# Fitting a minibinder to a Pseudomonas DUF3077 protein

How do you grip a surface made largely of helices, where small alanines and greasy side chains lie among charged ones? A partner must cover the nonpolar patches without crowding them, and without stranding a charge away from water. That is the problem posed by this DUF3077 domain-containing protein from Pseudomonas.

Target sequence: MNAHVKLNAAIATTTETCAFLMLPGGGHLLETKDACEMKTSLEVASSLAEGVRLFAQRLADDINDGGFVHLDEMKALSFCAEAAAAITTSVSRSIPEPDNAAD

Starting 91-residue minibinder: SETQKELLKERLDELSEASDDPDAAALAILRIIVAAAAAAFDEDGKGDLSPDDAQEFSQKLTKLVDAFDAGDKDLFKATLKKMQDLLDSIN

The two are predicted to dock like this:
Amino acid sequence: MNAHVKLNAAIATTTETCAFLMLPGGGHLLETKDACEMKTSLEVASSLAEGVRLFAQRLADDINDGGFVHLDEMKALSFCAEAAAAITTSVSRSIPEPDNAAD
Amino acid sequence: SETQKELLKERLDELSEASDDPDAAALAILRIIVAAAAAAFDEDGKGDLSPDDAQEFSQKLTKLVDAFDAGDKDLFKATLKKMQDLLDSIN
Repeated sequence: MNAHVKLNAAIATTTETCAFLMLPGGGHLLETKDACEMKTSLEVASSLAEGVRLFAQRLADDINDGGFVHLDEMKALSFCAEAAAAITTSVSRSIPEPDNAAD
Repeated sequence: SETQKELLKERLDELSEASDDPDAAALAILRIIVAAAAAAFDEDGKGDLSPDDAQEFSQKLTKLVDAFDAGDKDLFKATLKKMQDLLDSIN
């Protein structure tokens, strides 16, 4: 096994920081930590997206059954979606997209 | 693929049509949130939204929800239009 290939794969497995959760005055409250393992980061993003899907279904069922959805619950789900996007972007930024990506 | 972008466009249209009914608007927003989370996750940026575009959409979605909560109709309409324009710019 080639040592150069192993070193390049290890370098490619870490993430870049990505800021999220914009404050009303500008700037961001949170950022992803750089140099995280990409596989672990994507597993977290996947868990967040699945959680959003499942919890949103419960809220929709409550509305359809004549219940109420508190706006803070929607904000919490929106935060989870934004966090998943930031994590995915933190992975993507460390892997430049080639010109032939359309294939 | 194009189905993610077209799904998000459909969800934004549903919200635009539902804005006078708080329960319908809440349902439409929940469906947008689910679709945005799915688009943000999709497969190493090989979907029809780049990772940066998906992140921008999700950031605008958070602002849209905040504007909805605050009753800020001008910000809500402006943000919704920017989200629609973002999707229209992606081919």

Every complex described here is a computed model, and every binding outcome is a prediction, not a measurement. Substitutions are always in the binder, and each variant is compared with the parent, the best design up to that point.

## The contact face of helices 2 and 3

Problem: Ala40, in binder helix 2, rests against target Ala85 and makes a backbone hydrogen bond to target Thr88. How is binding affected by Ala40→Ile?

Solution: Negatively, according to the prediction. The binder no longer settles into a trustworthy position. The branched side chain may be awkward here, but without a reliable model the cause stays open.

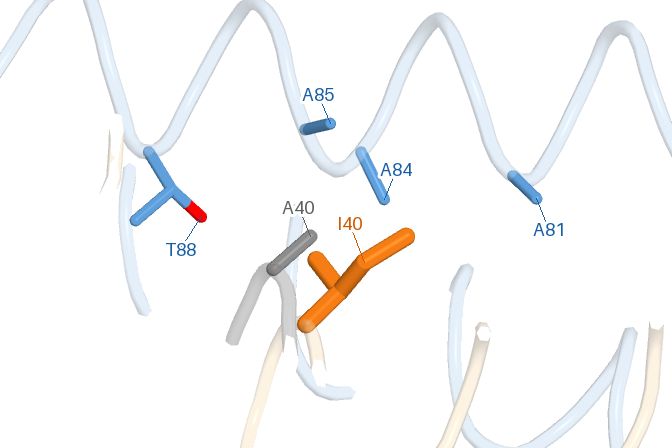
Ala40→Ile beside target Ala81, Ala84, Ala85 and Thr88, with the old side chain in gray, the new one in orange and target residues in blue. Only one of the repeated predictions is pictured each time, with dashes for its possible hydrogen bonds; some don't hold up in repeat predictions, and the text doesn't count them.

Problem: Binder Glu2 has no lasting target contact, while Ser58 in helix 3 lies against target Glu82. With Glu2→Lys + Ser58→Ala, is binding tightened or loosened?

Solution: Tightened, by the look of the models, and this variant becomes the parent. Lys2 stays clear of the target, and Ala58 still meets Glu82. Alanine favors helices and has no hydroxyl to bury, which may help, though the two substitutions cannot be credited separately.

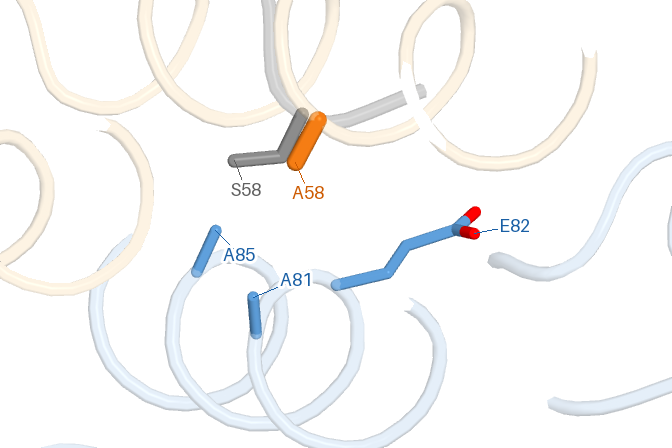
Ser58→Ala near target Ala81, Glu82 and Ala85.

Problem: Asp52, in binder helix 3, forms a salt bridge with target Arg93. Consider Asp52→Glu. Does it raise, lower or preserve binding?

Solution: It raises predicted binding greatly and is carried forward. Glu52 gives up the salt bridge to lie against target Thr89, and binder Leu27 picks up target Asn64. Glutamate's extra methylene and greater liking for helices may seat the binder better.

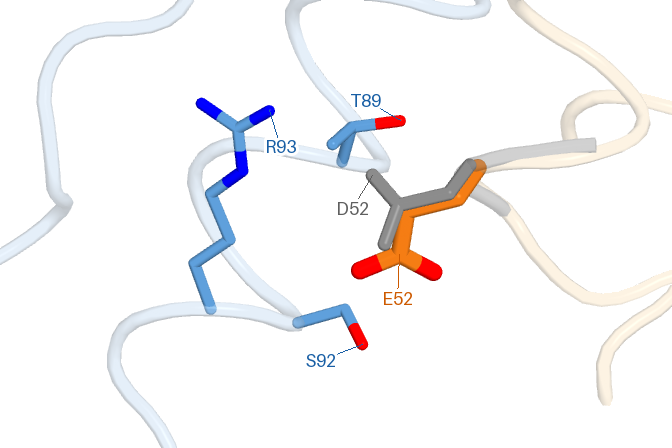
Asp52→Glu with target Thr89, Ser92 and Arg93.

Problem: Near the end of binder helix 2, Phe41 touches target Ala45 and Ser46. Neither Ala38 nor the loop residue Asp44 holds a steady contact. Is the Ala38→Glu + Phe41→Lys + Asp44→Ile variant a stronger binder?

Solution: Yes, it is predicted to be stronger, and it becomes the parent. Glu38 grazes target Arg53, Lys41 lies along target Ser46 and Ala49, and Ile44 nestles against target Thr88, Val91, Ser92 and Ile95. Covering that largely nonpolar patch is a plausible source of the gain, although Ile44 is not tested alone.

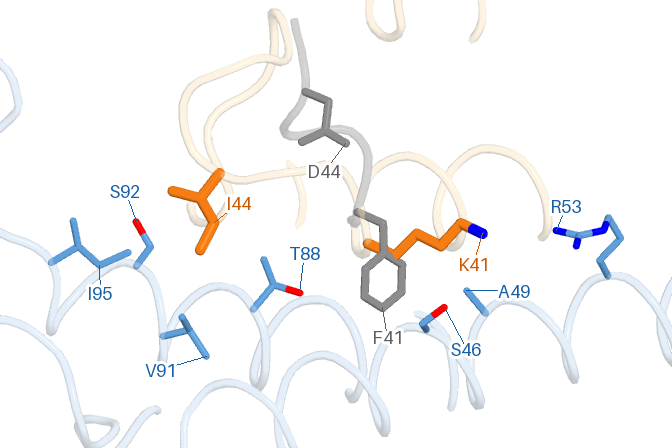
Phe41→Lys and Asp44→Ile with target Ser46, Ala49, Arg53, Thr88, Val91, Ser92 and Ile95.

## Along helix 2

Problem: Binder Asp23 touches target Ile63, and Asp66 pairs with target Lys75. Ala40 now meets target Ala84 as well as Ala85 and Thr88. How is binding affected by Asp23→Lys + Ala40→Ile + Asp66→Asn?

Solution: It isn't, really, in the models, so the parent stays. Lys23 still meets Ile63, while Asn66 only brushes Lys75. Ile40 reaches target Ala49, Ala81, Ala84 and Ala85 but loses the backbone hydrogen bond, and neighboring helix 2 contacts reshuffle. Isoleucine can evidently fit in this background, perhaps with gains and losses canceling.

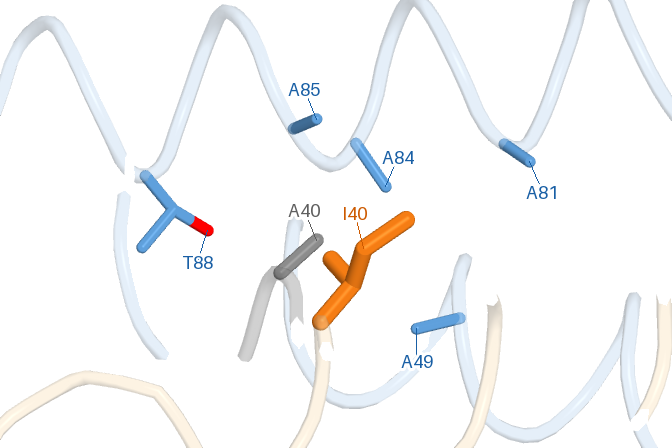
Ala40→Ile among target Ala49, Ala81, Ala84, Ala85 and Thr88.

Problem: Binder Ile33 sits against target Leu77 and Ser78, and Glu38 grazes target Arg53. With Ile33→Met + Glu38→Ser, is binding tightened or loosened?

Solution: Loosened, the prediction suggests. Met33 adds target Met74, and Ser38 still grazes Arg53. However, contacts shift along the helix, with binder Asp23 leaving target Ile63 and binder Ala37 leaving target Ala81. The longer methionine may nudge the helix, or the lost negative charge near Arg53 may matter.

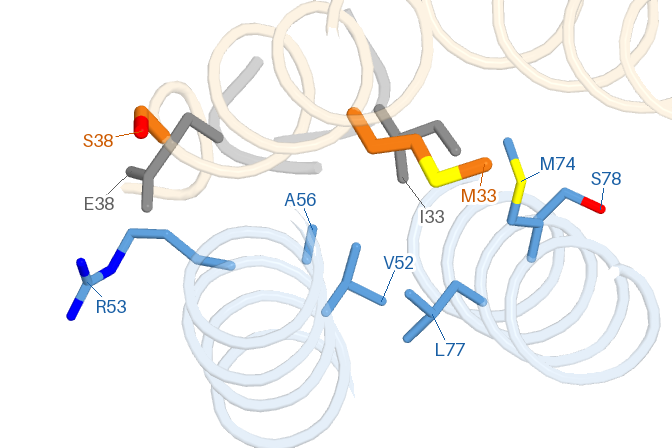
Ile33→Met and Glu38→Ser with target Val52, Arg53, Ala56, Met74, Leu77 and Ser78.

Problem: Binder Ile29 leans on target Met74. Consider Ile29→Val. Does it raise, lower or preserve binding?

Solution: It preserves predicted binding, and the parent is unchanged. Val29 still reaches Met74, so isoleucine's extra carbon seems dispensable. Some helix 3 contacts change, including loss of the salt bridge from binder Asp66 to target Lys75, without an evident net cost.

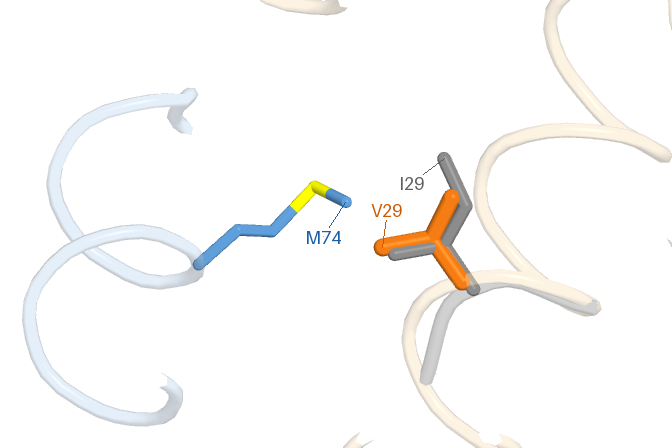
Ile29→Val beside target Met74.

## Helix 3 and its neighbors

Problem: Gln59, in binder helix 3, touches Met22 in a target loop. Is the Gln59→Trp variant a stronger binder?

Solution: No, it is predicted to be weaker. Trp59 hydrogen-bonds to the Met22 backbone and lies against both Met22 and target Glu82, while binder Thr62 gains a hydrogen bond to target Ser78. These contacts look favorable and do not explain the loss.

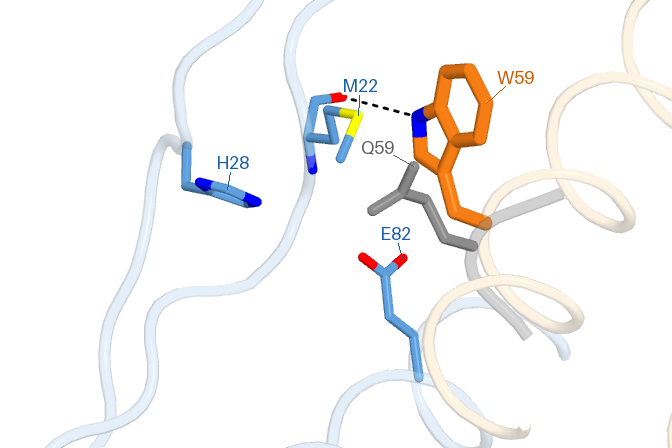
Gln59→Trp with target Met22, His28 and Glu82.

Problem: Binder Lys41 lies along target Ser46 and Ala49, and Glu52 rests on target Thr89. How is binding affected by Lys41→Gly + Glu52→Asp?

Solution: Negatively, the models say. Gly41 hardly reaches the target, and binder Gln55 loses target Ala86. Asp52 restores the salt bridge to target Arg93, but this does not rescue the variant. The result fits the earlier preference for Glu52, though glycine may also contribute by removing packing and loosening the helix.

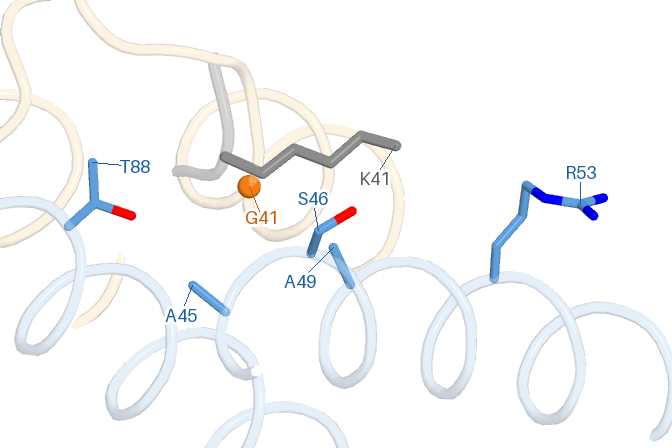
Lys41→Gly near target Ala45, Ser46, Ala49, Arg53 and Thr88.

Problem: Binder Gln55 hydrogen-bonds to the target's Ala19 backbone and to its Thr89, while lying over its Ala85 and Ala86. With Gln55→Tyr, is binding tightened or loosened?

Solution: Loosened a great deal, by the look of the prediction. The binder shifts position, Tyr55 finds no lasting partner, and binder Gln59 leaves target Met22. Glutamine's slim amide can both donate and accept hydrogen bonds, and a rigid ring probably cannot match that geometry.

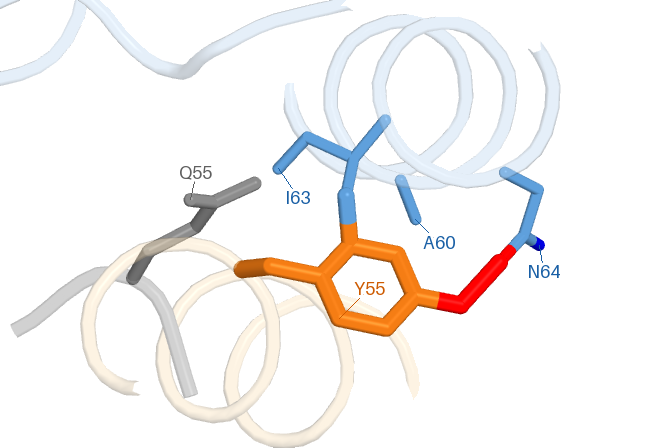
Gln55→Tyr, with the old binder laid onto the new pose and target Ala60, Ile63 and Asn64 drawn.

Problem: Binder Leu27 covers target Ala60 and Ile63, Glu52 meets target Thr89, and Ala58 meets target Glu82. Consider Leu27→Ile + Glu52→Phe + Ala58→Glu. Does it raise, lower or preserve binding?

Solution: It lowers predicted binding sharply. Ile27 keeps the same partners, Phe52 scarcely reaches Thr89, and Glu58 presses against target Ala81 and Glu82. Binder Ile44 and Gln55 lose target Val91 and Ala86, respectively. Crowding and like-charge repulsion at position 58 are plausible causes, but the other substitutions may share the blame.

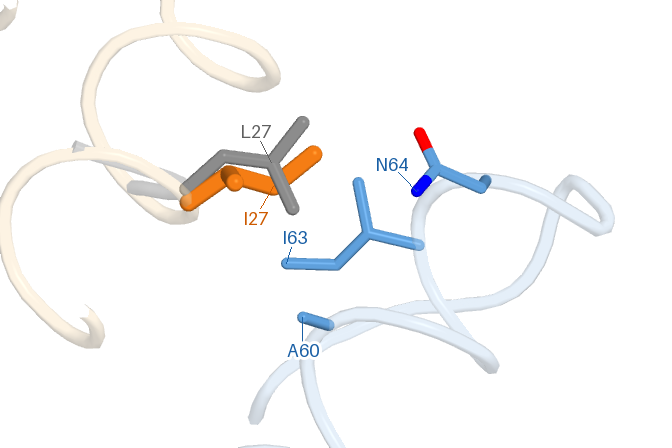
Leu27→Ile with target Ala60, Ile63 and Asn64.

## The outer helices, the center and the rim

Problem: Binder Ser19, in helix 1, and Leu75, in helix 4, have no steady target contacts. Is the Ser19→Val + Leu75→Ala variant a stronger binder?

Solution: No, it is expected to bind about as well, and the parent stays. Neither new side chain engages the target, which probably accounts for the indifference.

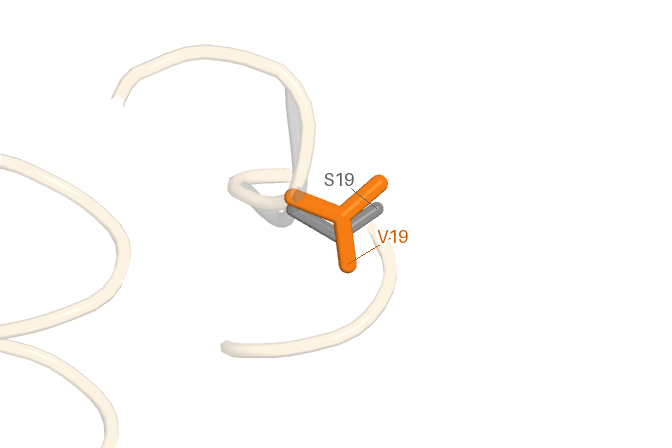
Ser19→Val, with no target residue close enough to be drawn.

Problem: Binder Ala58 sits against target Glu82. How is binding affected by Ala58→Arg?

Solution: Very negatively, in the prediction. Arg58 makes no salt bridge with Glu82 and lies on target Ala85 instead. Contacts around binder Ile44 rearrange, and binder Pro51 loses target Thr88 and its backbone hydrogen bond to target Thr89. With both acidic and basic replacements appearing in poor variants, size is a likelier problem than the sign of the charge.

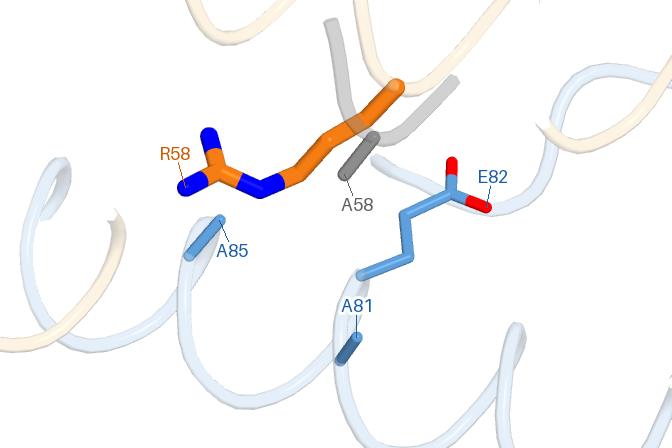
Ala58→Arg near target Ala81, Glu82 and Ala85.

Problem: Binder Ala54 just brushes target Ala85, one helical turn from Ala58 and its contact with target Glu82. With Ala54→Thr + Ala58→Tyr, is binding tightened or loosened?

Solution: Much loosened, going by the models. Thr54 remains marginal, while Tyr58 spreads over target Ala81, Glu82 and Ala85. Binder Ala37, Pro51 and Glu52 lose target Ala81, Thr88 and Thr89, respectively. The ring may be wedging the helices apart, although an effect of Thr54 cannot be excluded.

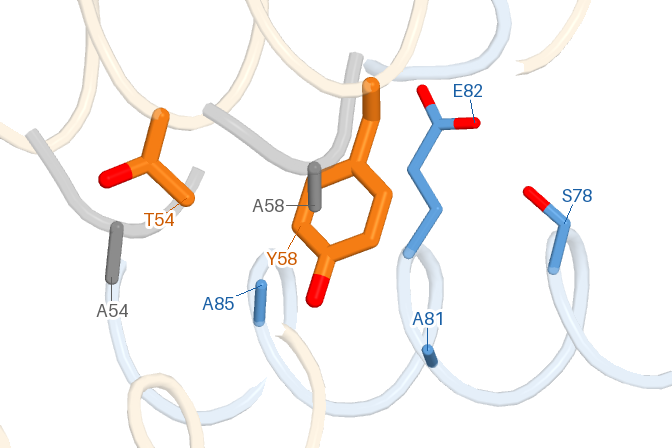
Ala58→Tyr and Ala54→Thr with target Ser78, Ala81, Glu82 and Ala85.

Problem: At the rim, binder Asp23 touches target Ile63, and Asp66 forms a salt bridge with target Lys75. Consider Asp23→Tyr + Asp66→Gln. Does it raise, lower or preserve binding?

Solution: It lowers predicted binding substantially. Tyr23 only skims target Ile63 and Gly67, and Gln66 has no steady partner. Binder Lys41 gains a salt bridge to target Glu50, but binder Leu27 loses target Ile63 and binder Ala37 loses target Ala81. Earlier variants shed the Asp66 bridge without obvious harm, so suspicion falls on the tyrosine.

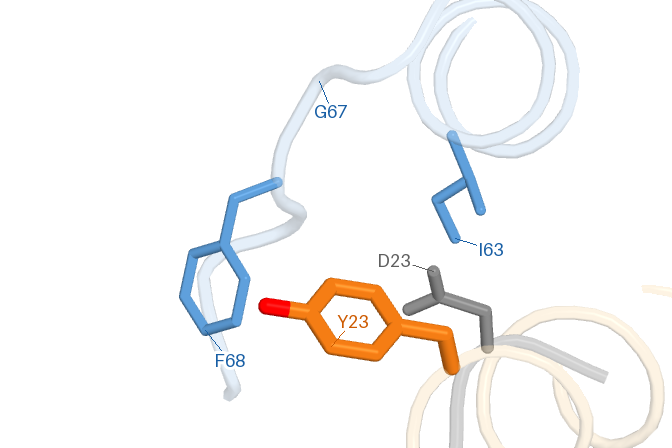
Asp23→Tyr beside target Ile63, Gly67 and Phe68.

Problem: Asp66, in binder helix 3, pairs with target Lys75. Is the Asp66→Gly variant a stronger binder?

Solution: No, its predicted binding is about the same, and the parent stays. Gly66 hardly contacts Lys75. The bridge seems to add little, perhaps because water competes for it and binder Asp69 also pairs with that lysine in the parent.

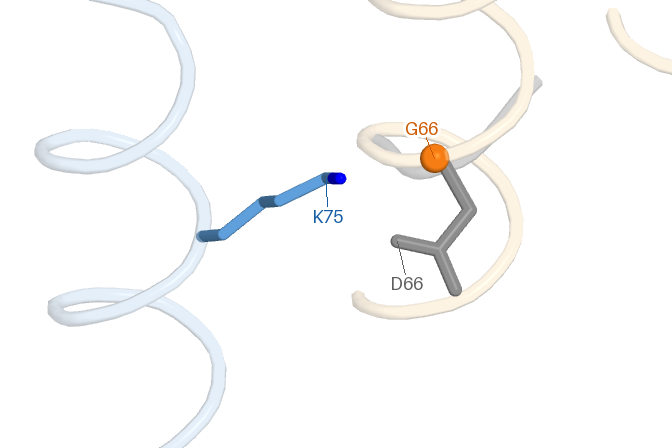
Asp66→Gly beside target Lys75.

## The assembled interface

The best design carries Glu2→Lys + Ala38→Glu + Phe41→Lys + Asp44→Ile + Asp52→Glu + Ser58→Ala. It is predicted to bind far better than the starting design, with a confidently modeled interface.

Final sequence: SKTQKELLKERLDELSEASDDPDAAALAILRIIVAAAEAAKDEIGKGDLSPEDAQEFAQKLTKLVDAFDAGDKDLFKATLKKMQDLLDSIN

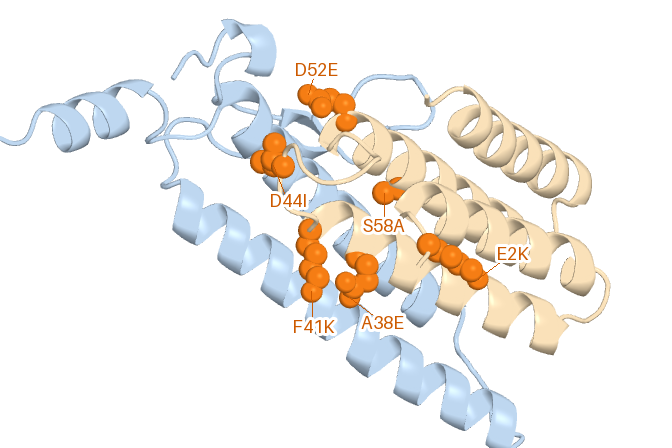
The whole final complex, with the target in pale blue, the binder in pale orange and side chains that differ from the start as orange spheres.

## What this target wants

The predictions favor a nonpolar stripe on binder helix 2. Leu27, Ile29, Leu30, Ile33, Val34, Ala37 and Ala40 cover target residues including Ala49, Ala56, Ile63, Met74, Leu77 and Ala81. Valine serves equally well at position 29, while isoleucine at 40 brings no predicted benefit. Beyond the stripe, the favored combination includes Lys41 along target Ser46 and Ala49, and hydrophobic Ile44 against target Val91 and Ile95.

On binder helix 3, the models favor glutamate over aspartate at 52, hydrogen-bonding glutamine at 55, small alanine at 58 and glutamine over tryptophan at 59. Binder Pro51 and Thr62 supply hydrogen bonds to target Thr89 and Glu82, while binder Val65, Phe68 and Asp69 meet the region around target Leu71 and Lys75, though none of these is varied here.

The predictions argue against large side chains at 58, aromatic rings at 55 and 59, and possibly a ring at 23. They give little reason to protect the salt bridges from binder positions 52 and 66. Against this target, a close fit between helices appears to matter more than extra contacts or paired charges.